Exploring a minibinder for MazF, edit by edit

The target is the mRNA interferase MazF from Halobacteria: MSSVSRGDVVWVTFPDPDDIPDEEFENPHPAVVVQNDTRNQRYDTTIVAPLTTSQDSPEEFADVAVPSTSEGVEEDSIAKLGMLSTVSVPGRIMDQSENSDVWKMGELSASKMNEIEARLEVLLGIA

The starting design is a 65-residue minibinder: SLYAMTPEELRAEIRRLEAELKALGDDKVVNANGRVLPKNMRGFSQALYLLQKARRILAEKLAAQ

A model of the two together, with the target as the first chain:
């Protein structure tokens, strides 16, 4: 596995405006890979949904709960399916240098990914 | 801002971040996947990002001399 996989929880750097101090507002920010693995293996880009803490007031439909008791996240999180981003894997996903296991916080269960997929179908107007 | 630091200030910040990463990396937990990660994964990841950025900016400033 030389690239990310669907369901991976990774640390992503998002672009900052030059006028915002990096130390104050800089990520990295956790995100889950939602792009299929055929494309993940073929291209250098992937599609991610950011993860926020569960203490904010989430949008009810576009937000999917990600509990840390069952999912590979640091703390209870919300996947923000209304904020999908296409990102460069070598340019935006943190490589923590020594091994691939450190760059990856974890992964979401198949059950959680199925829930996310069902929500994405509705949000993208497929179903 | 790292961009506003002199090379001397950047070297000091790099040393501080290296010490912080060592301290954070010594305190570990196992997540729901069975992966061994720093207990404060967010703090570890932020410090690592800033360290990599500080090293890059220092290299750029030294190359411009």
């Amino acid at each position: 596995m030389s690239s990310v996989s669907r369901g991976d929880v990774v640390w992503v750097t998002f672009p900052d405006p030059d006028d915002i101090p990096d130390e104050e507002f800089e990520n990295p920010h956790p995100a889950v890979v939602v792009q299929n693995d055929t494309r993940n293996q073929r291209y250098d880009t992937t599609i991610v949904a950011p993860l926020t803490t569960s203490q904010d007031s989430p949008e009810e439909f576009a937000d999917v709960a990600v509990p840390s008791t069952s999912e590979g996240v640091e703390e209870d999180s919300i996947a923000k399916l209304g904020m999908l981003s296409t990102v460069s894997v070598p340019g935006r996903i943190m490589d923590q240098s020594e091994n691939s296991d450190v760059w990856k916080m974890g992964e979401l269960s198949a059950s959680k990914m199925n829930e996310i997929e069902a929500r994405l179908e509705v949000l993208l107007g497929i179903a | 801002s790292l961009y506003a630091m002199t090379p001397e200030e950047l070297r000091a910040e790099i040393r501080r971040l290296e010490a912080e990463l060592k301290a954070l990396g010594d305190d570990k937990v196992v997540n729901a996947n069975g992966r061994v990660l720093p207990k404060n994964m967010r703090g570890f990841s932020q410090a690592l990002y800033l360290l990599q950025k500080a090293r890059r900016i220092l290299a750029e400033k030294l190359a411009a001399q």

The site includes the target's strand residues Trp11 and Met105 to Glu107, and loops carrying Pro28, Glu74, Met94 and Asp95. The binder's two strands and their connecting loop lie near target Met105, while its second helix faces Trp11 and the loops. All structures and outcomes here are computed predictions, with nothing measured in an assay. Each variant edits the binder and is compared with the baseline, the best design so far.

What does p.Ser45Asp do in the second helix? The variant ranks far lower. Serine touches and hydrogen-bonds to target Trp11, whereas aspartate yields no reliable pose. Burying a charge against this aromatic ring is probably costly.

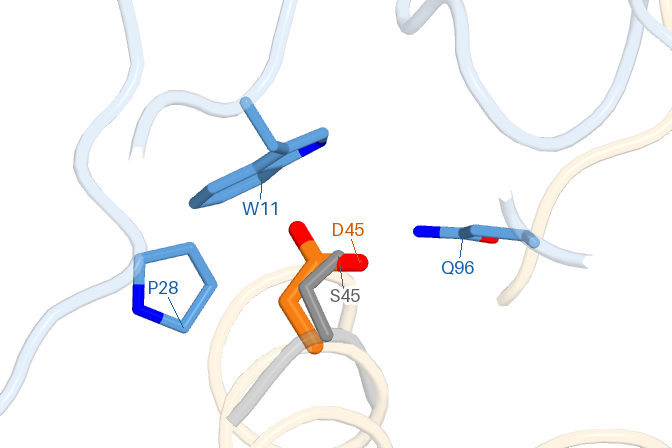
p.Ser45Asp overlaid on the earlier pose near target Trp11, with the old side chain gray, the new one orange and target residues blue. Each close-up shows one of several predicted models, with close polar atoms joined by dashes; only those that persist from model to model count as bonds in the text.

How does p.Ser45Met fare? It ranks higher and becomes the baseline. Methionine gives up serine's hydrogen bond but rests against both Trp11 and Met94 of the target, suggesting that nonpolar coverage is worth more here. Elsewhere, binder Pro38 meets target Val102, and binder Gln52 loses its bond to the target's Asp95 backbone.

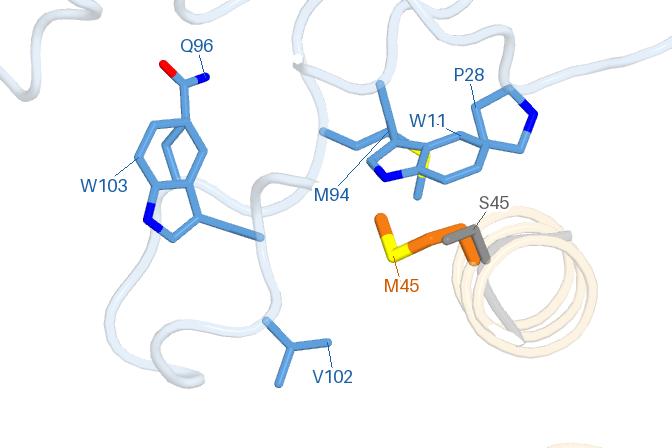
p.Ser45Met with target Trp11, Pro28 and Met94.

What about p.Arg42Gln, a helical turn earlier? It ranks about level, so the baseline stays. Glutamine preserves arginine's contact with target Trp11 and the backbone hydrogen bond to Glu74. An added bond to the target's Pro28 backbone brings no clear benefit.

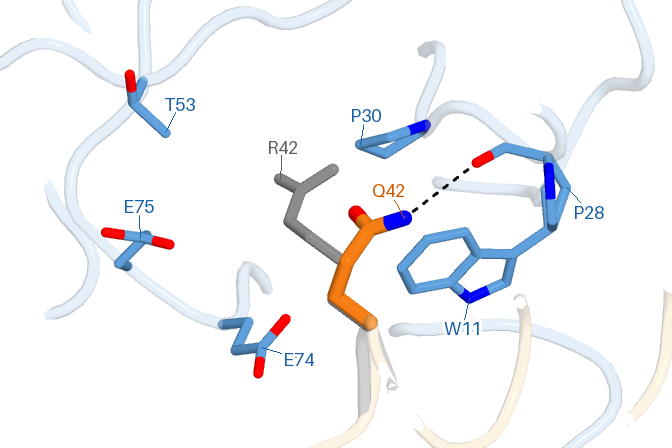
p.Arg42Gln with target Trp11, Pro28 and Glu74.

What follows from p.Leu37Ala in the second strand? The variant scores below the baseline. Leucine leans on target Met105, and alanine makes no lasting contact, apparently too short to cover that nonpolar side chain.

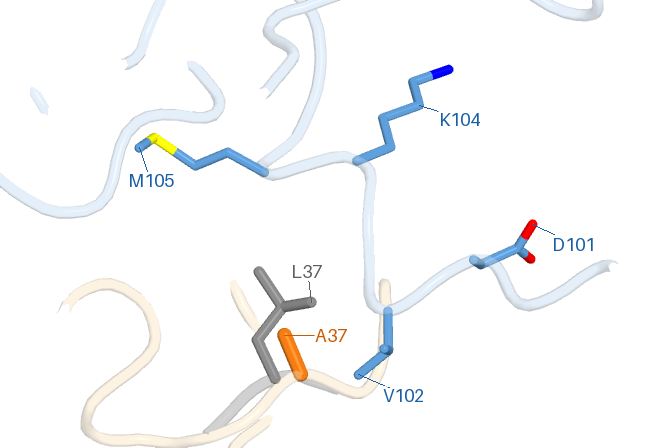
p.Leu37Ala near target Lys104 and Met105.

Where does p.Ser1Glu + p.Asn40Asp + p.Leu48Tyr land? Far below the baseline, and in a different pose. Neither new acid holds a target contact, though Asn40 had grazed target Glu74. Position 48 leaves the target's Met94 for Trp11, Glu26 and Pro30, and hydrogen-bonds to His29. Tyrosine may be too bulky for the original fit, but no edit is tested separately.

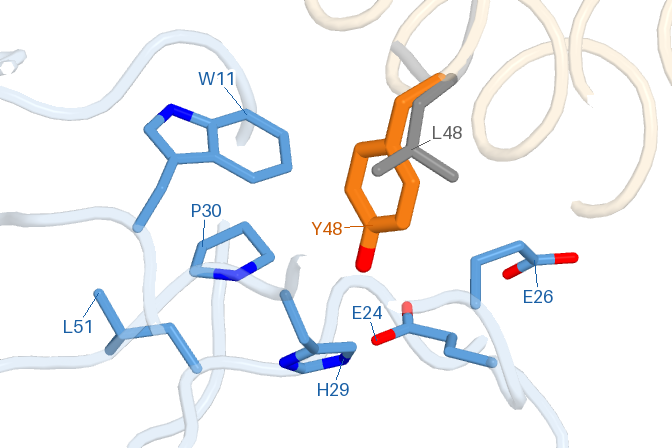
p.Leu48Tyr with target Trp11, Glu26, His29 and Pro30, the old binder overlaid on the new pose.

How does p.Ala32Ile compare, in the loop between the strands? Its rank is essentially unchanged. Alanine touches target Ser70 and Glu71, and isoleucine only Ser70, so extra nonpolar bulk seems to offer little on this polar patch.

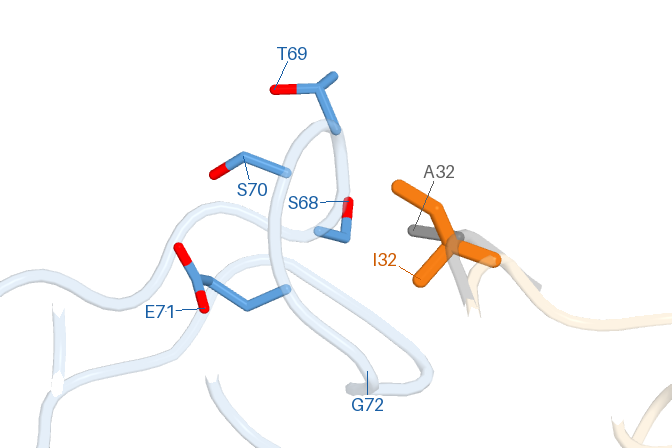
p.Ala32Ile with target Ser70 and Glu71.

What happens with p.Leu2Phe near the amino terminus? It scores about the same as the baseline. Neither side chain has a persistent target contact.

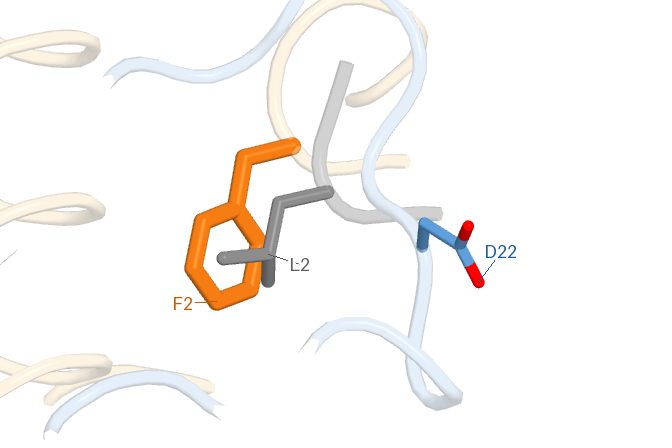
p.Leu2Phe with target Asp22.

And p.Pro7Ile, in the first helix? This variant ranks higher and is carried forward. Neither residue engages the target, so the effect is presumably indirect. Binder Phe44 and Met45 now reach target Trp103, and Met45 also reaches Pro28, while binder Pro38, Met41 and Phe44 leave target Val102. The contacts do not reveal how the edit causes this.

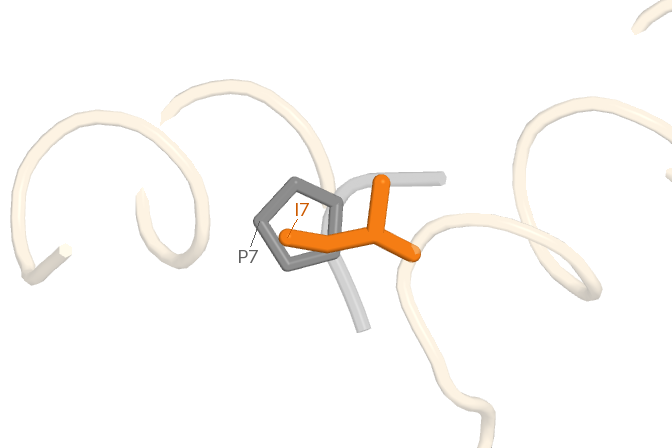
p.Pro7Ile, with no target residue close enough to draw.

What comes of p.Ala32Arg + p.Met41Trp + p.Tyr49Thr? It ranks far lower, with no dependable pose. In the baseline, Ala32 touches target Ser70 and Glu71, and Met41 covers target Trp11, Trp103 and Met105. Tyr49 spans the target's Thr13, Asn27, Pro28 and Met94. Crowding at 41 or lost coverage at 49 could be responsible, but the edits cannot be separated.

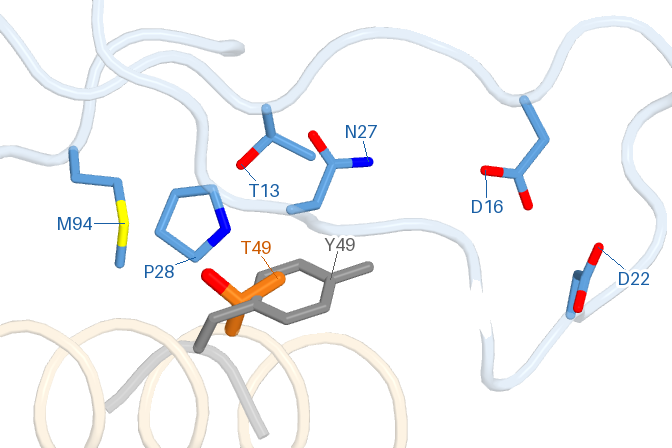
p.Tyr49Thr with target Thr13, Asn27, Pro28 and Met94.

How does the loop edit p.Asn33Gln perform? It scores below the baseline. Glutamine retains the hydrogen bond to the target's Glu107 backbone but packs against Gly72 instead of Glu107. Binder Ala32 leaves target Ser70 and Glu71, and binder Arg42 loses its backbone bond to target Glu74, so the longer side chain may nudge the loop aside.

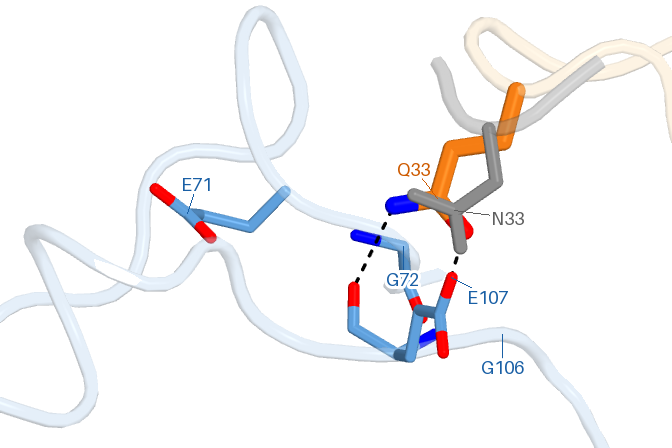
p.Asn33Gln with target Gly72 and Glu107.

What does p.Arg35Ser + p.Leu37Gln + p.Met41Asn bring? A far lower rank and a shifted pose. Position 35 leaves target Lys104, and 37 moves from Met105 to Val102. Asn41 trades methionine's nonpolar contacts for hydrogen bonds to target Glu74 and Gln96. Binder Asn31 loses its bond to the target's Met105 backbone. New bonds to target residues 99 to 101 apparently cannot compensate.

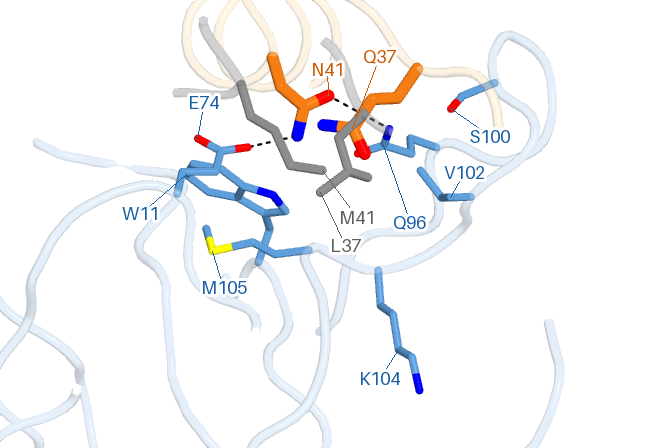
p.Met41Asn and p.Leu37Gln with target Glu74, Gln96, Val102 and Met105.

Where does p.Leu2Phe + p.Asn33Gln + p.Leu58Ala stand? It ranks lower. Positions 2 and 58 lack steady target contacts before and after. Gln33 again meets target Gly72 and bonds to the Glu107 backbone, while binder Ala32 loses its contacts. The result resembles p.Asn33Gln alone, which may account for it.

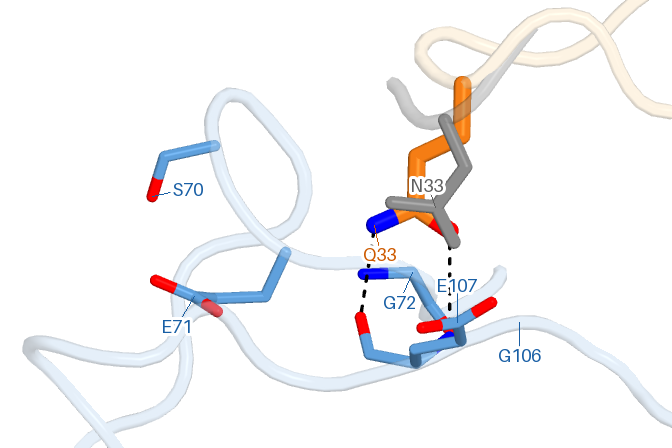
p.Asn33Gln with target Glu71, Gly72 and Glu107.

What is the effect of p.Ser1Asn + p.Asn31Leu + p.Arg42Asn? The variant scores far below the baseline. Position 1 stays off the interface. Leu31, in the first strand, cannot make asparagine's side-chain hydrogen bond to the target's Met105 backbone. Asn42 touches target Trp11 but lacks the backbone bond to Glu74, and binder Asn33 loses its bond to target Glu107. Losing these anchors together plausibly explains the drop.

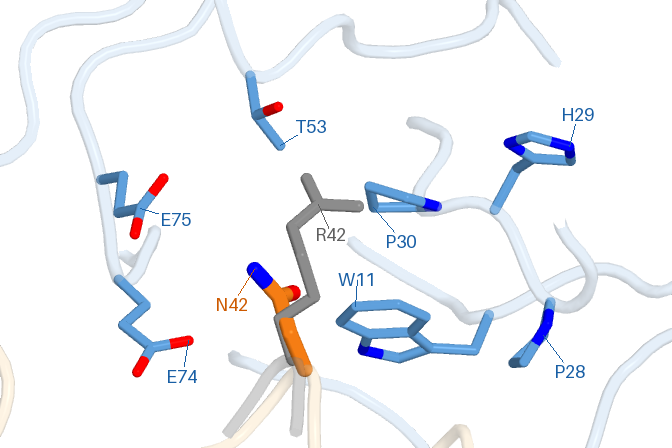
p.Arg42Asn with target Trp11 and Glu74.

How about p.Leu2Met? The ranking hardly moves. Like leucine and phenylalanine, methionine finds no regular partner on the target here.

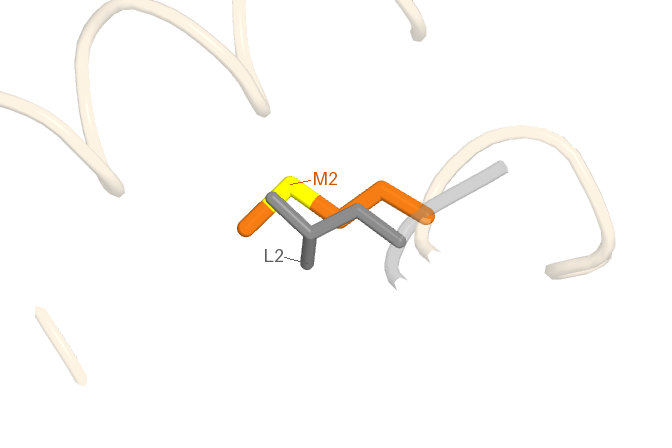
p.Leu2Met, with no target residue within drawing range.

How does p.Asn33Gln + p.Ala47Thr + p.Gln52Arg turn out? It scores above the baseline and replaces it. Gln33 keeps the bond to the target's Glu107 backbone, binder Ala32 again loses its contacts, and position 47 stays off the interface. Where Gln52 only brushed the target, Arg52 hydrogen-bonds to the backbone of Asp95 and Gln96 and forms a salt bridge with Asp95. Since p.Asn33Gln alone ranks lower, arginine is a plausible source of the gain, though it is never isolated.

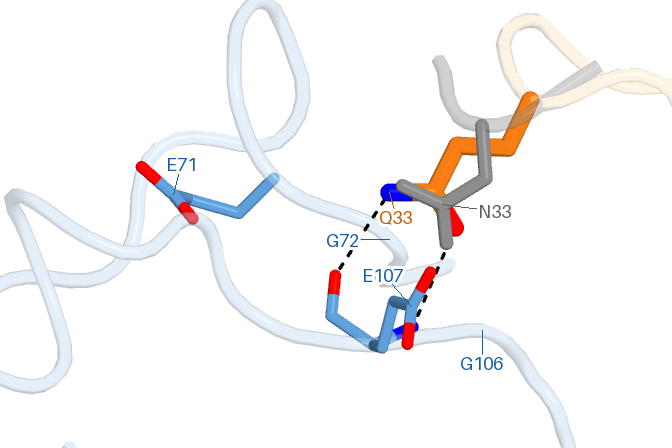
p.Asn33Gln with target Gly106 and Glu107.

What results from p.Pro38Ser + p.Arg42Asn + p.Arg52Glu? It ranks far lower, and the pose moves. Position 38 swaps a glancing contact with target Trp103 for one with Glu74. Arg42, which in this baseline forms salt bridges with target Glu26 and Glu75, gives way to hydrogen bonds from asparagine to Glu74 and Glu75. Glu52 loses arginine's bonds to target Asp95 and Gln96. Removing positive charge and adding negative charge probably suits this acidic surface poorly.

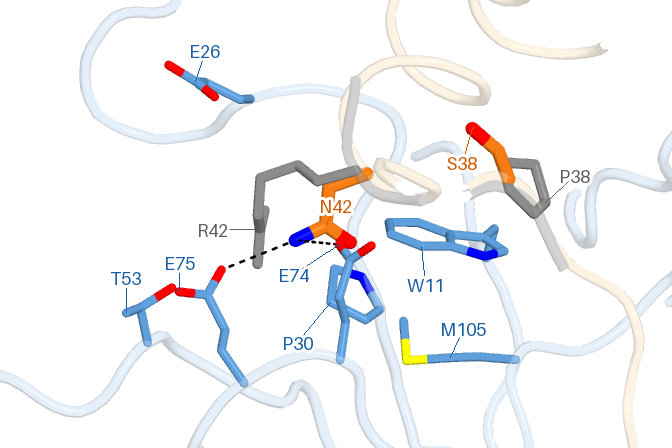
p.Arg42Asn and p.Pro38Ser with target Glu26, Glu74 and Glu75.

And p.Leu48Gly on its own? It scores far below the baseline. Leucine rests on target Met94, a contact glycine cannot keep. Binder Met45 also leaves Met94, and binder Phe44 leaves target Trp103. Glycine likely both opens a gap and loosens the helix.

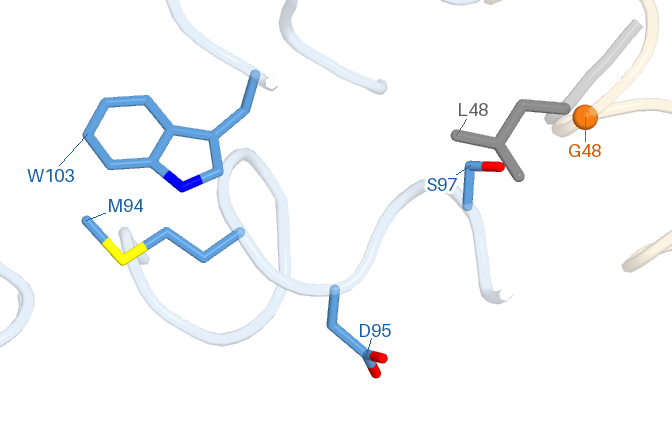
p.Leu48Gly with target Met94 and Trp103.

What does p.Leu2Asn + p.Tyr3His + p.Lys53Arg change? The variant ranks about even, and the baseline stands. Position 2 loses a faint contact with target Asp22, and position 3 has none either way. Arg53 drops lysine's salt bridges with target Asp16 and Asp22, suggesting that they contribute little.

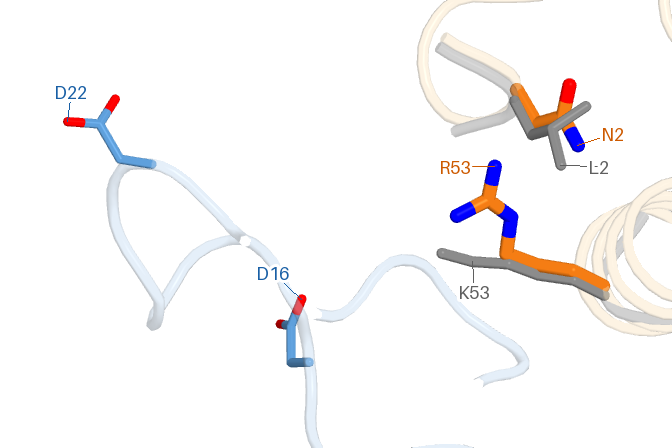
p.Lys53Arg and p.Leu2Asn with target Asp16 and Asp22.

How does p.Gln33Asn + p.Met45Pro + p.Arg52Lys fare? It ranks far lower, with a displaced pose. Asn33 keeps the bond to the target's Glu107 backbone. Pro45 retains target Trp11 but loses Pro28, Met94 and Trp103. Lys52 bonds to the target's Asp95 backbone, without the salt bridge or the Gln96 bond. Proline tends to disrupt helices and is a likely culprit, although the weakened contacts at 52 may share the blame.

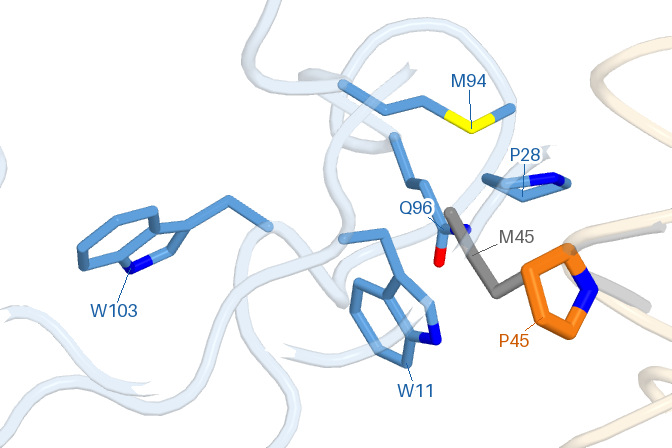
p.Met45Pro with target Trp11, Pro28, Met94 and Trp103.

The best design overall carries p.Pro7Ile + p.Asn33Gln + p.Ser45Met + p.Ala47Thr + p.Gln52Arg. It ranks far higher than the start, and its interface is predicted with confidence.

Its sequence is: SLYAMTIEELRAEIRRLEAELKALGDDKVVNAQGRVLPKNMRGFMQTLYLLRKARRILAEKLAAQ

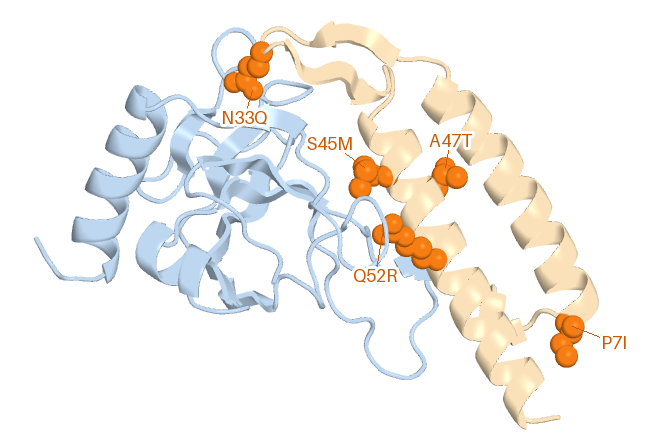
The whole final complex, with the target pale blue, the binder pale orange and side chains that differ from the start as orange spheres.

The predictions favor a binder whose helix covers the target's Trp11, Pro28, Met94 and Trp103 with nonpolar side chains. Methionine at binder position 45 and leucine at 48 have the clearest support, along with strand residue Leu37 against target Met105. Binder Met41, Phe44 and Tyr49 complete the patch, though none is tested alone.

Around that patch, the predictions favor amide side chains at binder positions 31 and 33 that bond to the backbone of target Met105 and Glu107. At 33, asparagine ranks higher than glutamine in the direct comparison. Arginine at binder 52 appears to suit target Asp95, and arginine at 42 sits among acids, although glutamine does as well there in an earlier baseline. Binder positions 2 and 32 tolerate the single nonpolar swaps tried, and isoleucine at 7 helps without touching the target.

The predictions argue against aspartate at binder 45, glycine at 48 and alanine at 37. With less certainty, since the evidence comes from combined edits, they also discourage proline within the contact helix, larger aromatics at 41 or 48, leucine at 31 and an acid at 52.